# Nanobody substitutions against a bacterial ATPase domain protein

The target is a bacterial protein containing a histidine kinase/HSP90-like ATPase domain, and the sequence here may cover just one domain. The site comprises several helices and a proline-containing loop, mixing charged and nonpolar side chains.

Target: MESQDFHKLLEQRRTFFCYSGLLSEDVLSTFSSIVREQVNEMEDDAEITKRVFGIFVEQAQNVIRYSKERIATGGTGTVAISRAEDGFLVEAINPMDEQNVVDLRQNLAELKVMDSKELRRAYKQRLRDGPPEGSKGAGLGFIEMARKADRFEFDFVGSTELLFVFKVWIKEVSS

Starting nanobody: QVQLVESGGGLVQPGRSLRLSCAASGYSSDLYDAAWYRQAPGKQRELVASINYLGDLDYADSVKGRFTISRDNGKNTVYLQMNSLKPEDTAVYYCNVFHYPYWGQGTQVTVSS

Structure prediction before any mutation:
Amino acid sequence: MESQDFHKLLEQRRTFFCYSGLLSEDVLSTFSSIVREQVNEMEDDAEITKRVFGIFVEQAQNVIRYSKERIATGGTGTVAISRAEDGFLVEAINPMDEQNVVDLRQNLAELKVMDSKELRRAYKQRLRDGPPEGSKGAGLGFIEMARKADRFEFDFVGSTELLFVFKVWIKEVSS
Amino acid sequence: QVQLVESGGGLVQPGRSLRLSCAASGYSSDLYDAAWYRQAPGKQRELVASINYLGDLDYADSVKGRFTISRDNGKNTVYLQMNSLKPEDTAVYYCNVFHYPYWGQGTQVTVSS
């Protein structure tokens, strides 16, 4: 990719934060204040700001915990926040182990077709049970993001290196 | 890596209070859900209290009005204030922060005359 094409892509997407590399709790903590400040400059509604920032942290935590390319302190991936037409897009991309794809794809597909009542029930049930042991399946975080998102999409892309993509849109309240 | 250490349990008389603490190293509590669970002998682990990143609270019916979950962002610590303790509150108490797929050792609470 040429540098001008990369610049155009970010400009067209209106991406104002992007991190790609090894993501750790220390890295996330360092960037969190910057991200919070940037979102606050763009949005006066505290509830929307909390949703954007919370989703960003949630997606970053998924990269840290579940990236195929891991070390003791973190995982490799990409997190980005962009200004959408009527709100924000928060997205994450990380390498994914093939053995985790089948269960995760099924769990996310189930969340995708749930209405708000079904999502609330799924959230309460998973909260009551606690997180499953290990890194299995869609956890409470995906259910929470699905319940609090205005829209979400996921994908598994690539042939030699499988990538997991997760996108969350959060709409502004128009006055 | 995130580590969770529960503390503050003990033996107390009915009607007394305890405050449990959960110290999280390598975790920012500002931004994460937190929850307390408990497991009595011969029973399954059950949710006691939770707080999410939006500040929404959830409590088990058996503890409403008696227990309060809170967090101190400056100390990276989650608390459970347990008032008016009853013998049925006897259990091992575990904390969990959102998305951490492992459980700690917990802290024992025993309420007995």

All structures and outcomes here are predictions, and none comes from measurement. Numbering is sequential along each chain, not an antibody scheme. Each variant alters the template, the best nanobody so far.

## Ala53 and Glu58

Alanine in place of Tyr53 and glutamate in place of Asp58, both in CDR2, give a better predicted binder, which becomes the template. Ala53 stays against target Gly54, exchanging Glu144 for Val57. The longer acid keeps the salt bridge to target Lys124 and also reaches Leu127. Either substitution could be responsible.

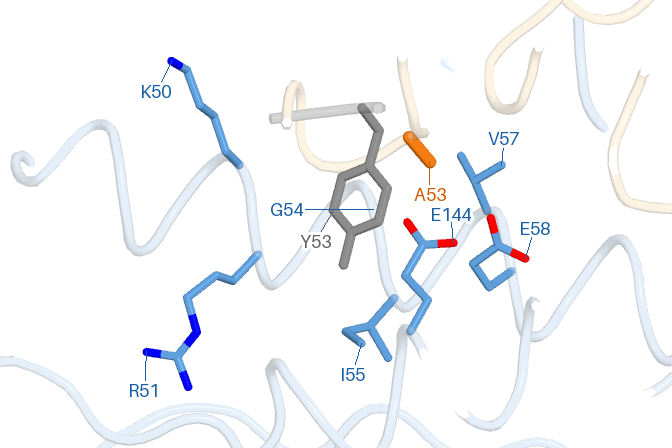
Alanine (orange) in place of Tyr53 (gray), with target residues including Gly54, Val57 and Glu144 in blue. In every panel, a dashed line is a polar contact in that particular model; only those that persist from model to model count as bonds in the text.

## Tyr54

Tyrosine in place of Leu54 in CDR2 is predicted to be helpful and is kept. The ring retains leucine's contacts with target Arg51, Gly54, Glu144 and Lys148 and adds Ile55, probably covering the surface around the glycine more fully. Binder Asp30 also gains a salt bridge to target Arg36.

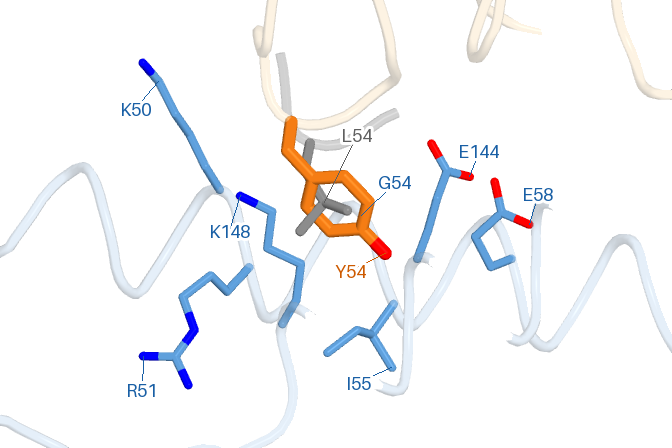
Tyrosine in place of Leu54, with target Arg51, Gly54, Ile55 and Lys148.

## Asn29 and Thr96

Asparagine in place of Ser29 (CDR1) with threonine in place of Asn96 (CDR3) is predicted to be harmless but no improvement, so the template stands. Binder position 29 hardly engages the target before or after, and Thr96 meets target Pro131 as asparagine does.

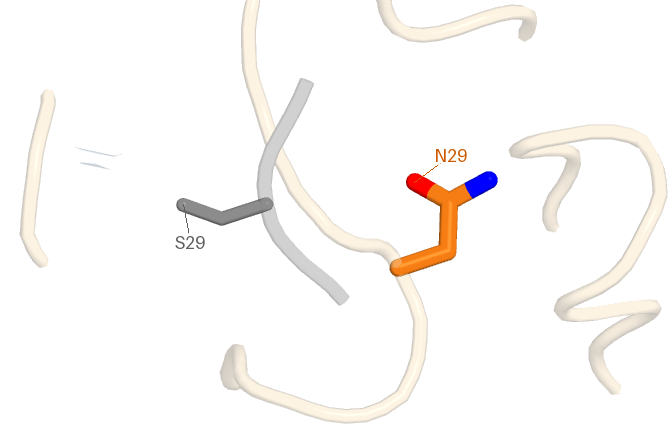
Asparagine in place of Ser29, old binder overlaid on the new pose, with no target residue close enough to draw.

## Ile32 and His52

With isoleucine in place of Tyr32 (CDR1) and histidine in place of Asn52 (CDR2), the variant is a far poorer predicted binder. Ile32 loses the tyrosine's contact with target Gln61. Asn52 hydrogen-bonds to target Tyr123 and Glu144, whereas histidine holds only Tyr123. Both losses may matter, and the template stays.

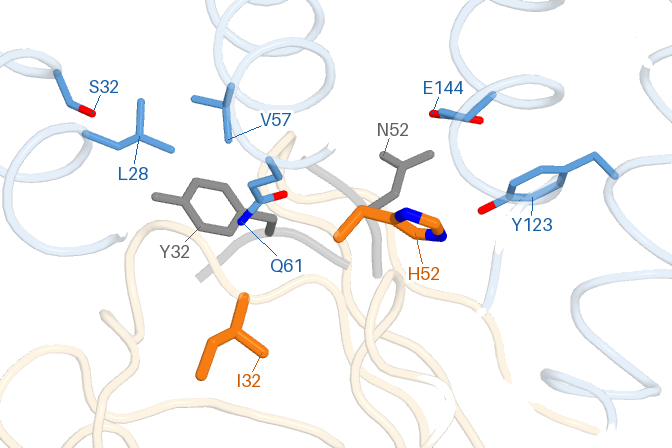
Isoleucine in place of Tyr32 and histidine in place of Asn52, with target Gln61, Tyr123 and Glu144.

## Trp50

Tryptophan in place of Ser50 in CDR2 is predicted to be harmful and is dropped. Serine touches target Leu127, and tryptophan adds Tyr123 and Leu140, while binder Tyr27 loses target Glu25. The added contacts do not explain the decline, though the bulky ring may crowd the interface.

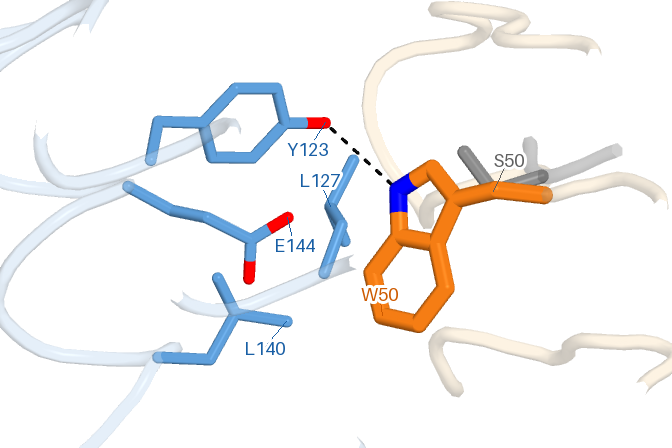
Tryptophan in place of Ser50, with target Tyr123, Leu127 and Leu140.

## Val52 and His54

Valine in place of Asn52 with histidine in place of Tyr54 is predicted to be very harmful, and neither is kept. The variant cannot be placed reliably on the target. Valine's side chain cannot hydrogen-bond to target Tyr123 and Glu144, and histidine offers a smaller ring, so two CDR2 anchors may suffer together.

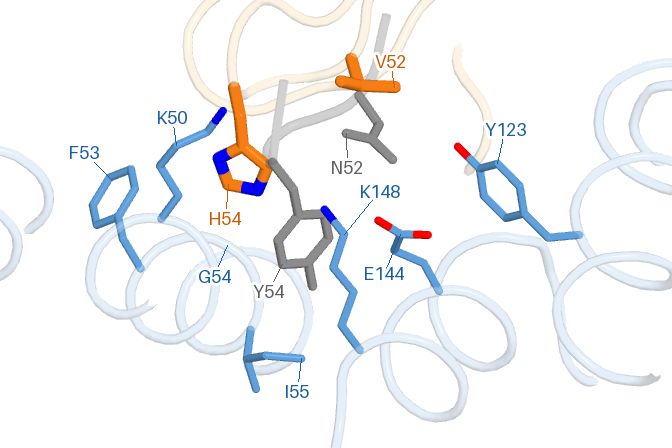
Valine in place of Asn52 and histidine in place of Tyr54, with target Gly54, Tyr123 and Glu144.

## Asp55 and Asn100

Aspartate in place of Gly55 (CDR2) and asparagine in place of Tyr100 (CDR3) yield a better predicted binder, now the template. Where glycine has no lasting contact, Asp55 forms a salt bridge with target Lys50. Asn100 gives up tyrosine's hydrogen bond and packing with target Glu25. The nanobody shifts, and its Ser29 backbone hydrogen-bonds to target Glu25 and Gln61. The gain could reflect the charge pair, the repositioning or both.

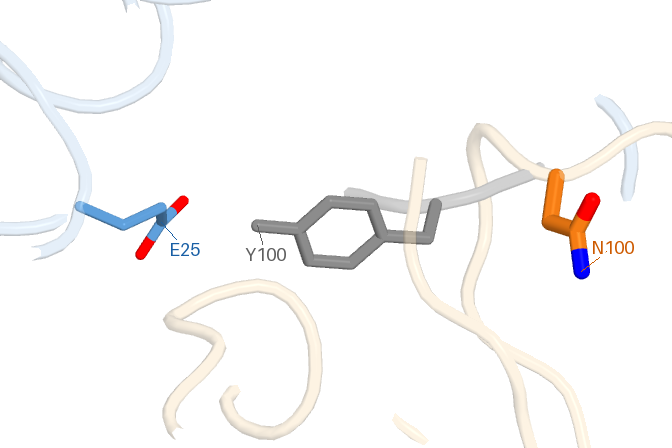
Asparagine in place of Tyr100, with target Glu25.

## Gly29 and Tyr98

The variant with glycine in place of Ser29 and tyrosine in place of Phe98 (CDR3) is a poorer predicted binder and is set aside. The pose shifts, and Gly29 lacks serine's hydrogen bonds to target Glu25 and Gln61. Phe98 lies among target Leu127, Gly130, Pro131 and Leu140, but tyrosine moves to Gln61 and Arg65, perhaps because its hydroxyl ill suits that nonpolar patch.

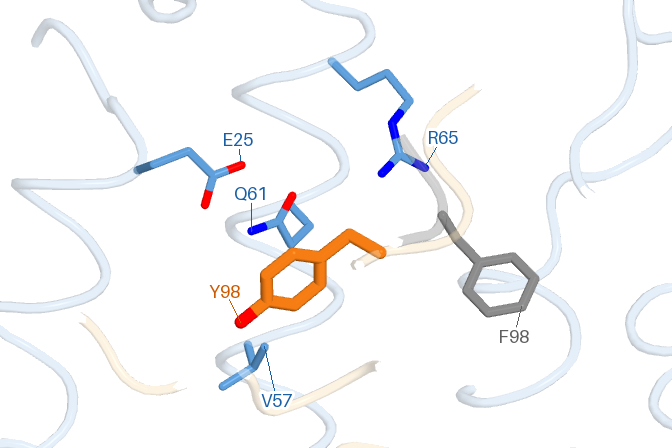
Tyrosine in place of Phe98, old binder overlaid on the new pose, with target Gln61 and Arg65.

## Val54 and Trp99

Together, valine in place of Tyr54 and tryptophan in place of His99 (CDR3) are predicted to be harmful, leaving the template unchanged. Valine trades tyrosine's broad contact for target Lys50 alone. Tryptophan rests on target Arg65, which histidine only grazes, but the nanobody shifts and its Ser29 loses its backbone hydrogen bonds.

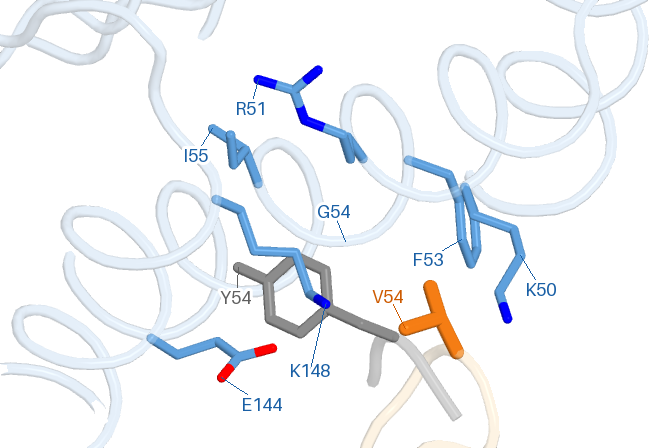
Valine in place of Tyr54, with target Lys50, Arg51 and Gly54.

## Asn30 and Ser33

Asparagine in place of Asp30 and serine in place of Asp33, both in CDR1, make a poorer predicted binder and are dropped. Asn30 turns likely repulsion from target Glu25 into hydrogen bonding but forfeits the salt bridge to Arg65. Ser33 removes a negative charge near target Glu58 and Glu144 but loses Leu140. The losses apparently outweigh the relief.

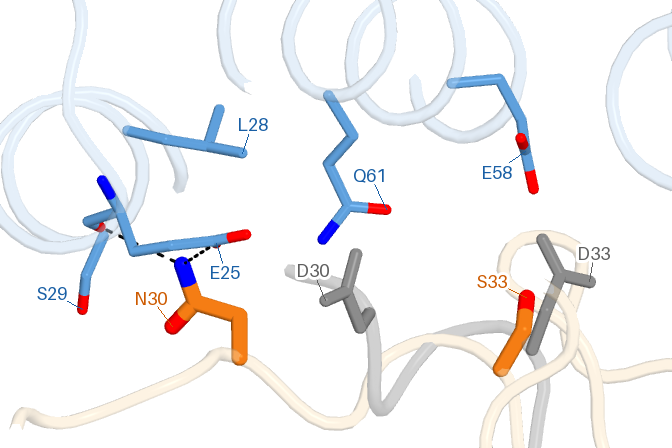
Asparagine in place of Asp30 and serine in place of Asp33, old binder overlaid on the new pose, with target Glu25 and Glu58.

## Ala52 and Gly56

Alanine in place of Asn52 plus glycine in place of Asp56 gives a much poorer predicted binder, which is not kept. CDR2 loses its hydrogen bonds to target Tyr123 and Glu144 and its salt bridges to Arg147 and Lys148, and the pose shifts. The two losses cannot be weighed separately.

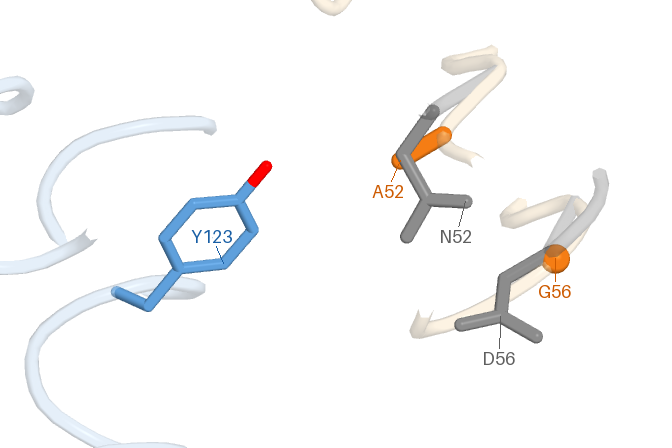
Alanine in place of Asn52 and glycine in place of Asp56, old binder overlaid on the new pose, with target Tyr123.

## Val98

Valine in place of Phe98 is predicted to be very harmful, so phenylalanine stays. Valine reaches only target Leu140, losing Leu127, Gly130, Pro131 and the backbone hydrogen bond to Glu133. It seems too short to span the target's helices and loop.

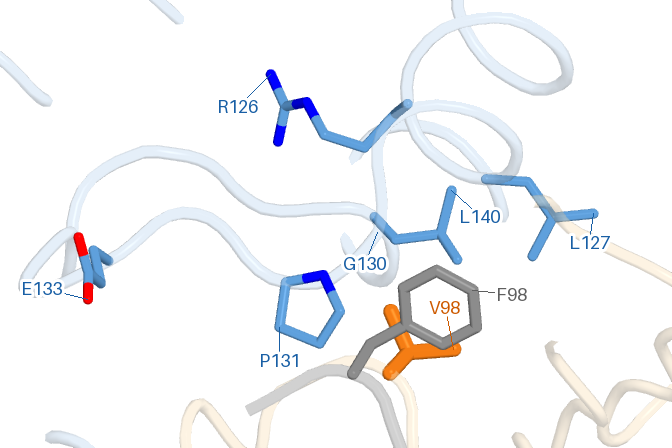
Valine in place of Phe98, with target Leu127, Pro131 and Leu140.

## Lys52 and Glu99

With lysine in place of Asn52 and glutamate in place of His99, the nanobody is a far poorer predicted binder, and the template stands. No trustworthy pose emerges. His99 only brushes the target, so losing Asn52's hydrogen bonds is a plausible cause, though either new charge could contribute.

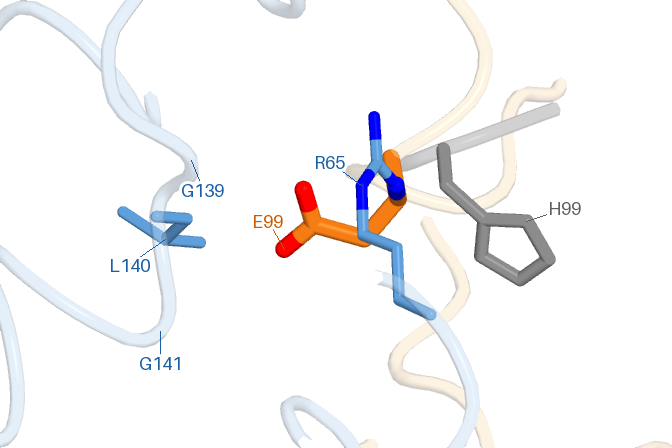
Glutamate in place of His99, with target Arg65 and Leu140.

## Pro54 and Ser96

Proline in place of Tyr54 and serine in place of Asn96 are jointly predicted to be very harmful and are discarded. The nanobody docks differently, with Pro54 just grazing target Glu47 and Ser96 leaving target Pro131. Besides removing the aromatic surface, proline may distort CDR2.

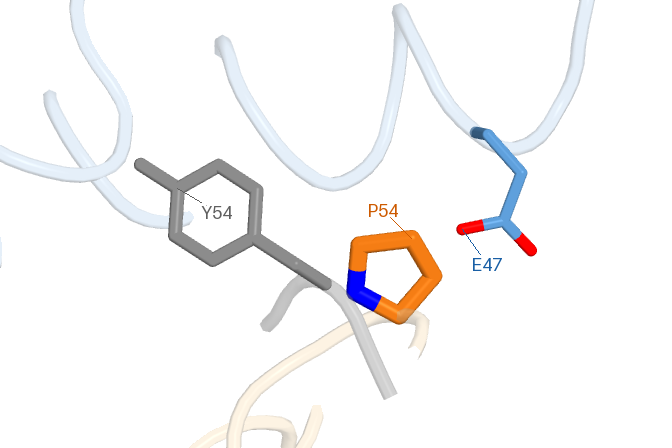
Proline in place of Tyr54, old binder overlaid on the new pose, with target Glu47.

## Asn33

Asparagine in place of Asp33 gives a poorer predicted binder and is not adopted. The amide removes a like charge and hydrogen-bonds to target Glu58, which looks favorable. However, it no longer touches target Leu140, and binder Phe98 loses its contacts with target Gly130 and Glu133, which may cost more.

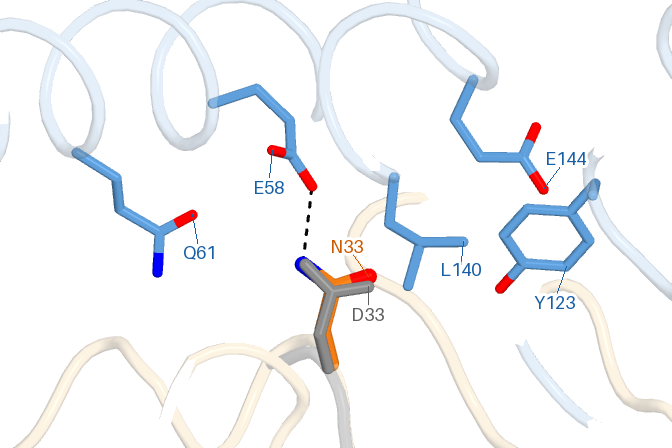
Asparagine in place of Asp33, with target Glu58, Leu140 and Glu144.

## The resulting design

The best design carries Ala53, Tyr54, Asp55, Glu58 and Asn100. It is a far better predicted binder than the starting nanobody, with a confidently modelled interface.

Final nanobody: QVQLVESGGGLVQPGRSLRLSCAASGYSSDLYDAAWYRQAPGKQRELVASINAYDDLEYADSVKGRFTISRDNGKNTVYLQMNSLKPEDTAVYYCNVFHNPYWGQGTQVTVSS

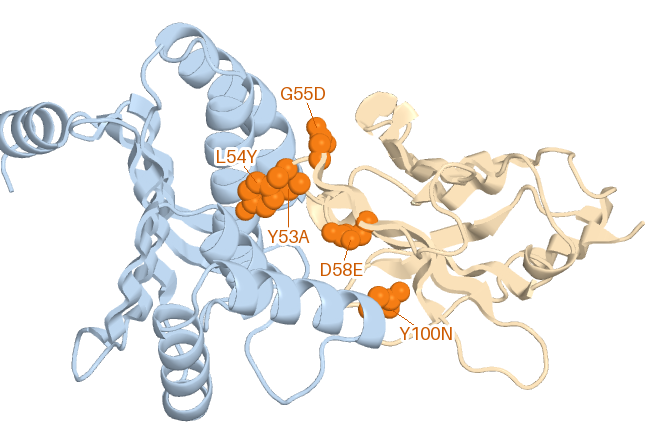
The final complex, target pale blue and binder pale orange, with side chains that differ from the start as orange spheres.

## What this target wants from a binder

The predictions favor two aromatic anchors, each supported by a single substitution: binder Tyr54 over the helix around target Gly54, and binder Phe98 among target Leu127, Pro131 and Leu140.

They also appear to favor a compact amide at binder position 52, linking target Tyr123 and Glu144, and acids at binder positions 55 and 56, facing target Lys50, Arg147 and Lys148. In the final pose, binder Ser29 adds hydrogen bonds to target Glu25 and Gln61. These preferences rest on paired substitutions and are less certain.

The predictions disfavor tryptophan at binder position 50, and every variant that shrinks an aromatic anchor or replaces binder Asn52 fares worse. So do both that neutralize binder Asp33, so an apparent charge clash is not sufficient reason to remove a residue.